# Fitting a minibinder to a Cytophagales antioxidant-domain protein

The surface this binder covers is made largely of loops, with a helical patch and an exposed strand edge alongside, offering both hydrophobic side chains and backbone groups free to form hydrogen bonds. It belongs to an alkyl hydroperoxide reductase subunit C/thiol-specific antioxidant domain-containing protein from Cytophagales. The 63-residue minibinder meets it with three strands and their neighboring loops.

Target sequence: MMRRGLLIFFIGGILSSGFAQSPEIENIQLKDLRNKSVSISAKDKSAVIIFMGTDCPITQKYVSRIKEIVGKFSSTTDFYGVFPNQFSIKEIKRFRKDYKLSIHFLRDEKMELAHSLKATVTPEVFLIDAGGQLQYQGAIDNWFYELGKYRLNTTEQYLIDALTALNNGEQPPVKHTEAIGCFIQMSHEMKHH

Starting binder: MRRYSSFMFEKEKDDDYVDFYIIQIYEEGGRRYVRLMSTKRDEEFERLLEILRRRYRDFPIVV

Structure prediction before any mutation:
């Protein structure tokens, strides 16, 4: 009398806990170039947040590519250039004038947006869909692909591919990359003892 | 006065890539620092580091 009991243990692998929930960026106050409090909303259109540095050479090199991307996607996407509080409104106004980049320029005066999104460098991009979900974060493309080296011919278009996917009702094919850029100086008060 | 400045120094290595170094001047805790950003520790890195030590004598250098 042989009873074969087949005990099947399903070990459910936790494969992904990616972008299940985005921070509520609509509650974060930023400053516009008139020093007025504003917030970013991705309610009717997707939003691209680009952390920028006015004197960051990598940010400066990317301006022409940012202009091209804005030209392609502005009908479906709002673009925000967000400057860490290490950059003054005067410096941001000069940057806008010098580079002629027509996007929303905001200062992260309290560094709350950088902390909430975990931004680390300039330029670093964050794509928020119209439902408020973070869909892509990282590099614009693979031009600057490691610290200390950039390629002459870019071979991956991370942000364009993510924007194209969203416009087609699809998920971005790449959801996270490591951006190469100038380090963001996070506001941190050190106490003397 | 400016709390933050960044410079890029480029050295062409071949037809497909450009080697570069980023130098940041920044303030933290009331003190000024120089950061030399690169993953490369080659002869050019050491040369740049020596130049920075001379030019920014009173600044701690972070690599």
């Amino acid at each position: 009398m042989m009873r074969r009991g087949l005990l099947i243990f399903f070990i459910g692998g936790i494969l992904s806990s990616g972008f299940a929930q985005s921070p509520e960026i609509e509650n974060i106050q930023l400053k516009d170039l008139r020093n007025k409090s504003v917030s970013i909303s991705a309610k009717d259109k997707s939003a691209v947040i680009i952390f920028m540095g006015t004197d960051c050479p990598i940010t400066q090199k990317y301006v022409s590519r940012i202009k091209e991307i804005v030209g392609k996607f502005s009908s479906t996407t709002d673009f925000y250039g967000v400057f860490p509080n290490q950059f003054s409104i005067k410096e941001i106004k000069r940057f806008r004038k010098d580079y002629k980049l027509s996007i929303h320029f905001l200062r992260d005066e309290k560094m709350e947006l950088a902390h909430s999104l975990k931004a680390t460098v300039t330029p670093e991009v964050f794509l928020i869909d119209a439902g408020g979900q973070l869909q892509y974060q990282g590099a614009i493309d693979n031009w600057f692909y490691e610290l200390g080296k950039y390629r002459l011919n870019t071979t991956e278009q991370y942000l364009i591919d993510a924007l194209t996917a969203l416009n087609n009702g699809e998920q971005p094919p790449v959801k996270h990359t490591e951006a190469i850029g100038c380090f963001i100086q996070m506001s941190h008060e050190m106490k003397h003892h | 006065m400016r709390r933050y400045s960044s410079f890029m120094f480029e050295k062409e290595k071949d037809d497909d890539y450009v080697d570069f170094y980023i130098i940041q001047i920044y303030e933290e805790g009331g003190r000024r620092y120089v950061r030399l950003m690169s993953t490369k520790r080659d002869e050019e890195f050491e040369r740049l580091l020596e130049i920075l030590r001379r030019r920014y004598r009173d600044f701690p250098i972070v690599v």

All structures and binding outcomes here are computed, and none is measured. Each variant is built from and compared with the parent, meaning the best design so far. Edits always refer to binder residues.

## The strand edge and the binder's outer loops

What does Glu12Gly/Tyr17Phe/Thr39Ser do to the starting design?

Prediction: It comes out behind, so the parent stays. On the binder's second strand, Phe17 keeps the tyrosine's contact with target Lys149 and adds target Tyr145 and Arg151. Loop residue Ser39 trades packing against target Leu147 for a backbone-to-backbone hydrogen bond with it, and also bonds to target Glu146. Position 12 has no lasting contact in either form. These contacts do not explain the setback; glycine may loosen its loop, but no edit is isolated.

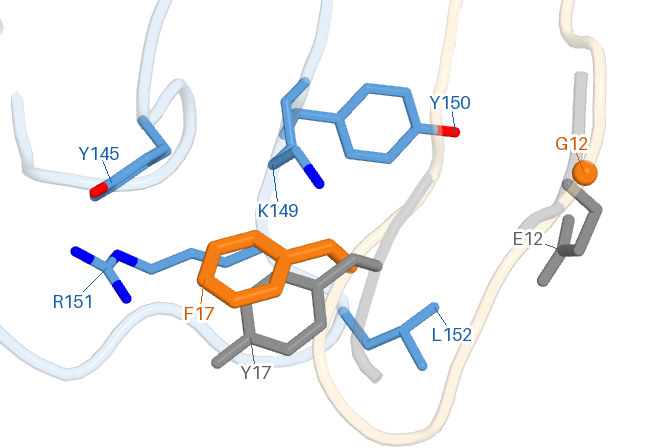
Tyr17Phe and Glu12Gly are shown with target Tyr145, Lys149 and Arg151, with old side chains in gray, new ones in orange and target residues in blue. Each close-up shows one of several predicted models, with close polar atoms joined by dashes; the text follows the consensus of the predictions, so the two can differ.

How does Tyr4Phe/Ser5Thr/Glu27Leu fare?

Prediction: It is computed to be strongly unfavorable. The parent's Tyr4, in the opening loop, rests against target Asp55, Gln86 and Phe87, while its Ser5 and Glu27 graze target Asp55 and Gln185, respectively. None of the replacements holds a contact. The binder shifts, its Ser6 losing a hydrogen bond to target Asp55 and its Met8 leaving target Pro57 and Lys61, although new contacts form elsewhere. The tyrosine hydroxyl may suit this partly polar patch, but any of the edits could be responsible.

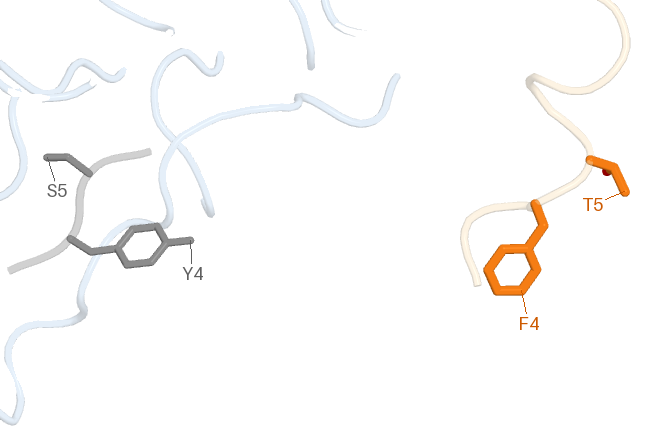
Tyr4Phe and Ser5Thr are shown with the old binder overlaid on the new pose and no target residue near enough to draw.

## The binder loop beside target Leu147

What happens with Thr39Lys alone?

Prediction: This variant comes out ahead and becomes the parent. Binder Thr39 leans on target Leu147 and hydrogen-bonds to its backbone, whereas Lys39 pairs with that residue backbone to backbone. The lysine forms no salt bridge, so the benefit plausibly comes from how the loop sits. Ser39 makes the same backbone bond in the earlier losing combination, so that bond is no guarantee of improvement.

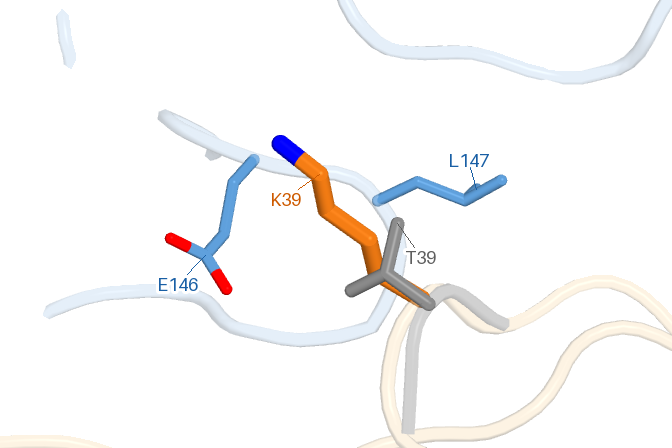
Thr39Lys is shown beside target Glu146 and Leu147.

And Ser38Asp, one residue earlier in the loop?

Prediction: The edit is predicted to be very harmful. Binder Ser38 only brushes target Leu147 and Gly148. Asp38 gains a backbone bond to target Gly148, but the bond between binder Lys39 and target Leu147 disappears. A carboxylate is costly to strip of water, and it may force the loop to rearrange beside this nonpolar patch.

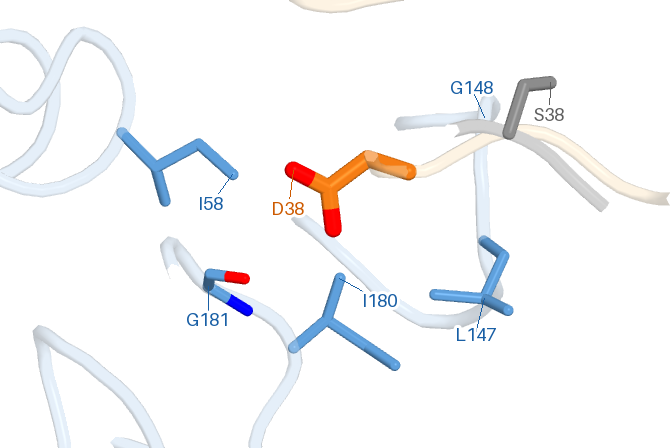
Ser38Asp appears with target Ile58, Leu147, Gly148, Ile180 and Gly181.

## The binder's sheet and the surrounding target loops

Does Tyr26Phe, on the second strand, make a difference?

Prediction: It is about level with the parent by the score and is not kept. Packing between binder Tyr26 and target Gln185 dwindles to a light touch, while binder Arg2 gains a salt bridge to target Glu91. This hydroxyl appears dispensable.

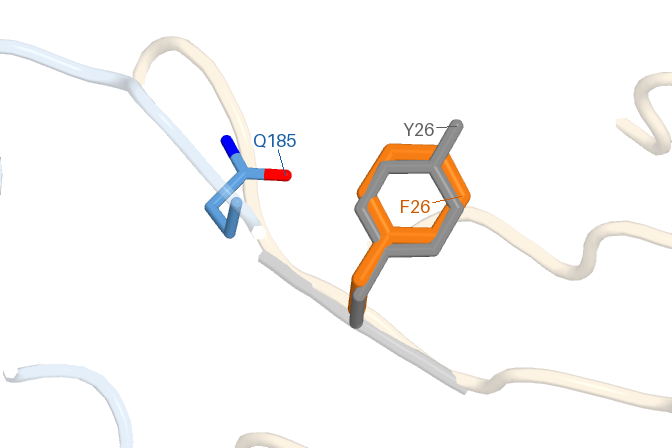
Tyr26Phe is shown next to target Gln185.

What follows from Val18Ala/Phe20Tyr/Met37Trp?

Prediction: The variant falls far behind. Binder Ala18 preserves valine's backbone pairing and packing with target Tyr150. Binder Tyr20 keeps the phenylalanine's contacts and adds hydrogen bonds to the backbone of target Glu146 and Gly148. On the third strand, Trp37 extends methionine's reach from target Leu147 and Phe183 to Gly181 and Cys182. However, binder Gln24 and Arg35 lose their hold on target Phe183, and binder Lys39 loses its backbone bond. Added bulk may displace these neighbors, though the edits cannot be judged separately.

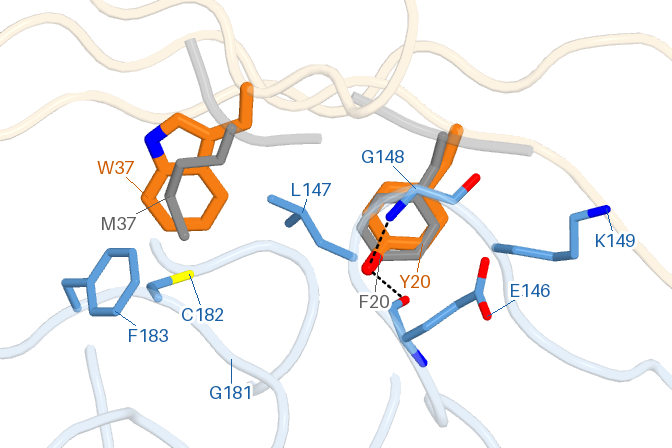
Phe20Tyr and Met37Trp are shown with target Glu146 through Lys149 and Gly181 through Phe183.

How does the first strand respond to Ser6Asn?

Prediction: The edit is predicted to be harmless but no real help, and the parent stands. Asn6 retains serine's backbone bond and packing with target Asp55, adds another hydrogen bond to it, and reaches target Cys56 and Cys182. Meanwhile, binder Ser5 loses its backbone bond to that aspartate, so gains and losses may cancel.

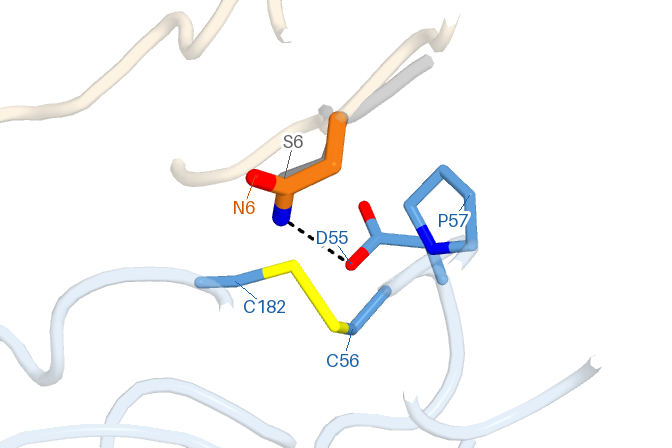
Ser6Asn appears among target Asp55, Cys56, Pro57 and Cys182.

What is the effect of Arg35Ile on the third strand?

Prediction: It is far inferior by the score. Both side chains lie against target Phe183, and binder Glu28 even gains contact with target His188, but binder Lys39 loses its bond to target Leu147. The contacts do not readily explain so large a drop. Arginine's long reach and flat, charged tip may suit the aromatic ring and its surroundings better than a short, branched hydrocarbon does.

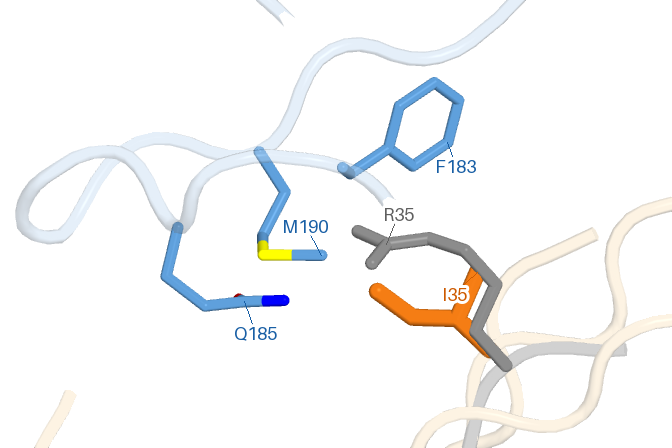
Arg35Ile is shown with target Phe183, Gln185 and Met190.

## The polar rim at target Gln86 and Lys61

Where does Tyr4Leu leave the design?

Prediction: It comes out behind the parent. There, binder Tyr4 sits against target Gln86 and Gln185, whereas Leu4 merely skims target Asp55. Binder Gln24 also loses its hydrogen bond to the backbone of target Phe183. Since Phe4 likewise fails to hold a contact, this site seems to prefer a ring with a polar tip.

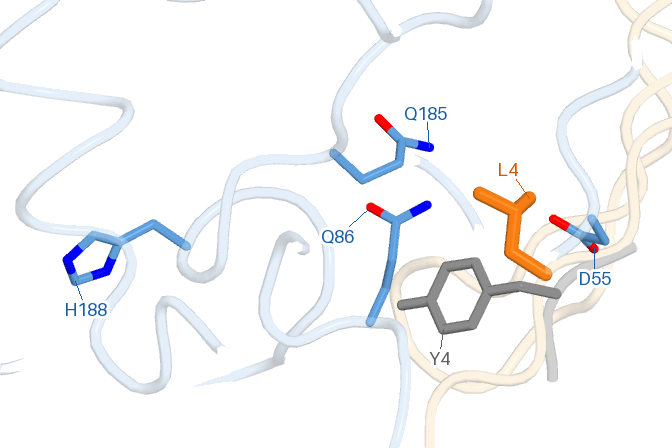
Tyr4Leu is shown with target Asp55, Gln86, Gln185 and His188.

What about Glu10His, on the first strand?

Prediction: This edit is computed to be unfavorable. Binder Glu10 forms a salt bridge with target Lys61 and both packs against and hydrogen-bonds to target Tyr150. Histidine keeps only the hydrogen bond, and binder Lys39 again loses its backbone bond. A mostly neutral ring is probably a poor substitute for a carboxylate facing lysine.

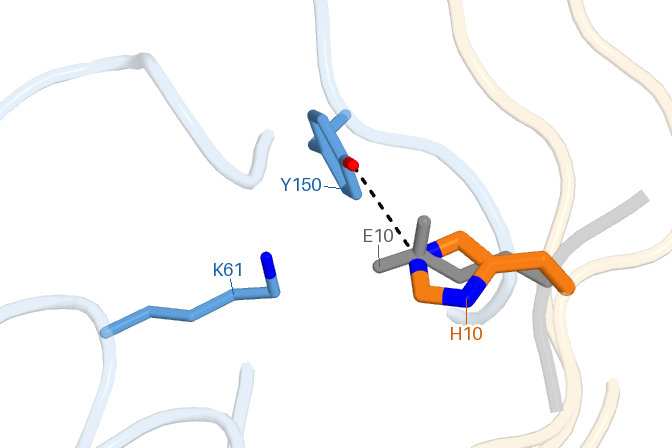
Glu10His appears beside target Lys61 and Tyr150.

## The strand pairing and its flanking loops

How does Tyr17Phe/Val34Ala/Lys40Asn compare with the parent?

Prediction: It is superior by the score, and all three edits join Thr39Lys in the new parent. Binder Phe17 lies against target Lys149 as tyrosine does, and third-strand position 34 stays out of steady contact. In the loop, Lys40 has no lasting partner, but Asn40 hydrogen-bonds to the backbone of target Gly148, and binder Lys39 now also nestles against target Leu147. Replacing Lys40 removes a positive charge that sits near target Lys149 in the starting design. A better-seated loop is a reasonable inference, though no single edit can take the credit.

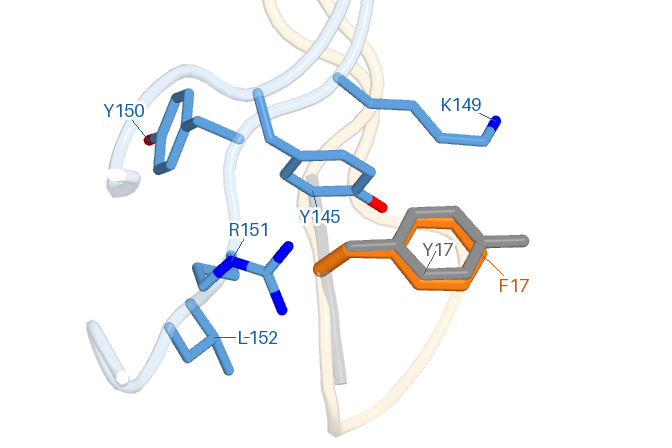
Tyr17Phe is shown with target Tyr145 and Lys149 through Leu152.

What does Asp16Glu/Tyr26Phe/Arg35Met bring?

Prediction: The combination is predicted to be very harmful. Each edited position keeps its contact: 16 pairs with the backbone of target Leu152, 26 grazes target Gln185, and 35 rests on target Phe183. Binder Lys39 stops packing against target Leu147, but the contacts otherwise explain little. Because Tyr26Phe alone is neutral and Arg35Ile alone is costly in the previous parent, suspicion falls on losing the arginine, without clearing Asp16Glu.

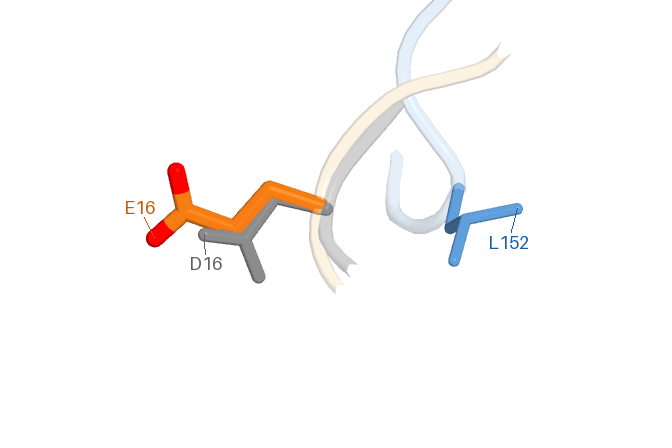
Asp16Glu is shown beside target Leu152.

## The hydrophobic center and the binder's periphery

What comes of Ile22Arg, in the middle of the second strand?

Prediction: It comes out far behind. Binder Ile22 fits against Pro57 and Ile58 on the target's helical patch, while arginine keeps only the proline. The binder moves, separating its Phe20 from target Ile58, its Tyr4 from target Gln86 and its Gln24 from the backbone of target Phe183. A long, charged side chain probably cannot be buried here, and a new salt bridge from binder Arg3 to target Asp55 does not compensate.

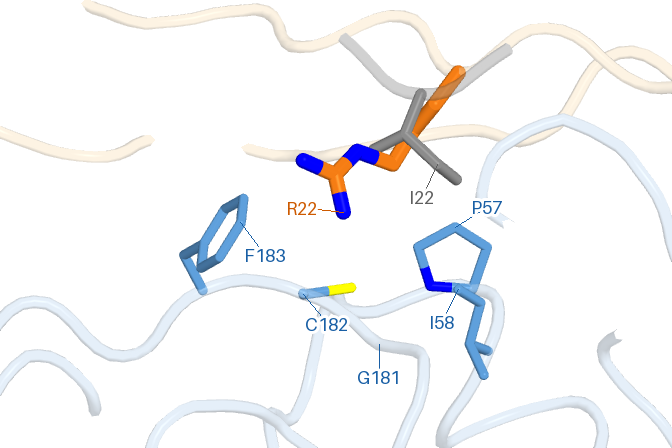
Ile22Arg appears with target Pro57, Ile58 and Gly181 through Phe183.

Does Lys13Ile, in the loop between the first two strands, matter?

Prediction: It is computed to be roughly neutral and is not carried forward. Neither side chain steadily touches the target. Binder Phe17 swaps target Lys149 for Tyr145 and Arg151, among other contact changes, with no apparent net effect. A hydrophobic residue seems to have little to gain here.

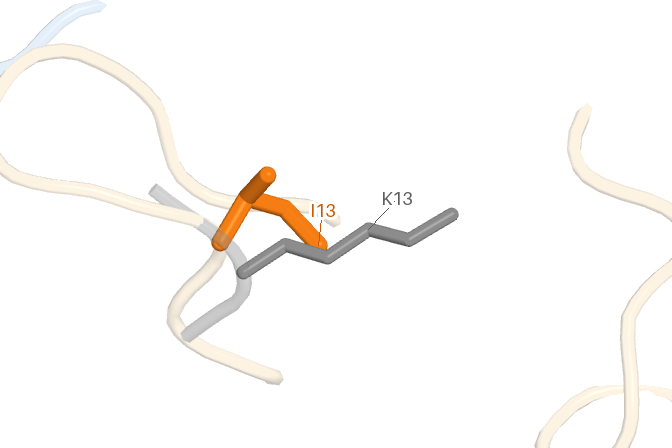
Lys13Ile is shown with no target residue close enough to draw.

How does Ser5Phe/Glu28Ile/Met37Val turn out?

Prediction: By the score, it is greatly inferior. Binder Phe5 lacks serine's backbone bond to target Asp55, and binder Ile28 gives up glutamate's faint contact with target Gln185. Binder Val37 still touches target Leu147 but, unlike methionine, misses target Phe183, which also loses its contacts with binder Gln24 and Arg35. Valine may be too short to span the site, although the other edits could contribute.

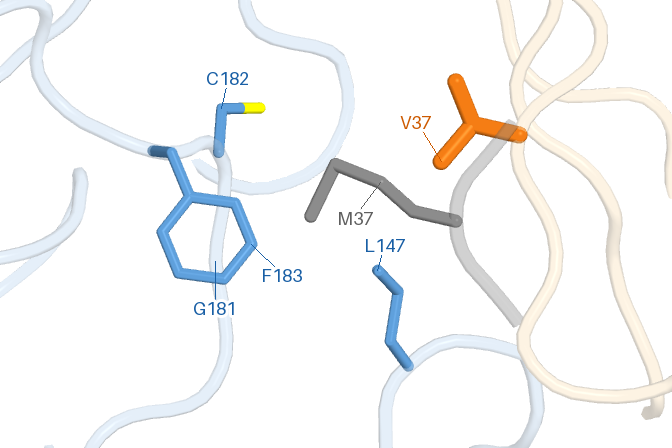
Met37Val is shown with target Leu147, Gly181, Cys182 and Phe183.

What does Val63Thr do at the binder's C-terminus?

Prediction: It comes out about even, and the parent is retained. Neither valine nor the similarly shaped, more polar threonine has a lasting target contact, which probably explains the indifference. Binder Phe17 picks up target Tyr145 and Arg151 without evident benefit.

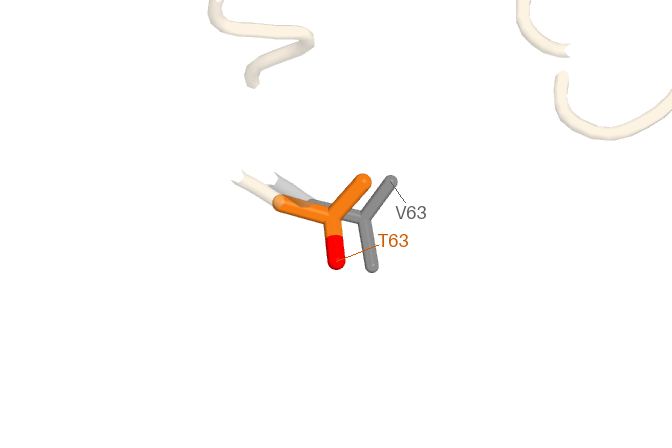
Val63Thr is shown with no target residue within drawing range.

## The interface as a whole

The best design overall carries Tyr17Phe/Val34Ala/Thr39Lys/Lys40Asn. It comes out ahead of the start in the prediction, and its interface is modelled with confidence.

Final binder: MRRYSSFMFEKEKDDDFVDFYIIQIYEEGGRRYARLMSKNRDEEFERLLEILRRRYRDFPIVV

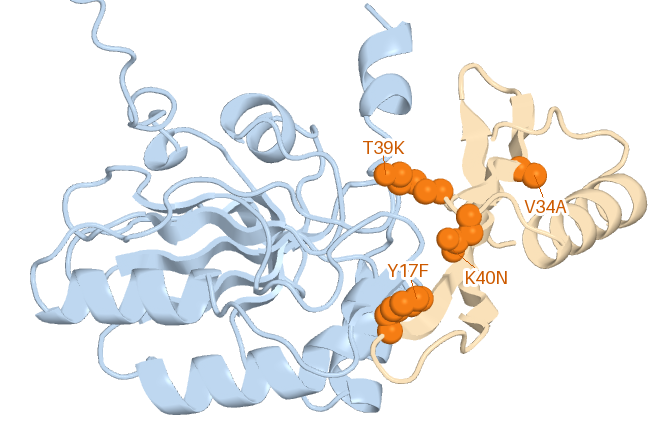
The whole final complex is shown with the target in pale blue, the binder in pale orange and the side chains changed from the start as orange spheres.

What does this target want from a binder?

The predictions favor backbone pairing along the target's exposed edge, with binder positions 16, 18, 20 and 39 meeting target Leu152, Tyr150, Gly148 and Leu147, respectively. Beside that edge they favor a nonpolar center, where binder Met8, Phe20 and Ile22 cover target Pro57, Ile58 and Phe144, and the binder's flexible Met37 spans target Leu147 and Phe183.

Around the center, the preferred binder residues are polar: tyrosine at 4, an acid at 10 facing target Lys61, and Gln24 and Arg35 at target Phe183. The backbone at binder positions 5 and 6 holds target Asp55. Lysine suits position 39, and asparagine at 40 belongs to a favorable combination, while positions 13, 26 and 63 tolerate the edits tried.

The predictions argue against arginine at 22, aspartate at 38 and hydrophobic replacements at 4 or 35. Resizing position 37 also looks risky, though it is tested only alongside other edits. Above all, they discourage adding contacts at the expense of the existing hold on target Leu147 and Phe183.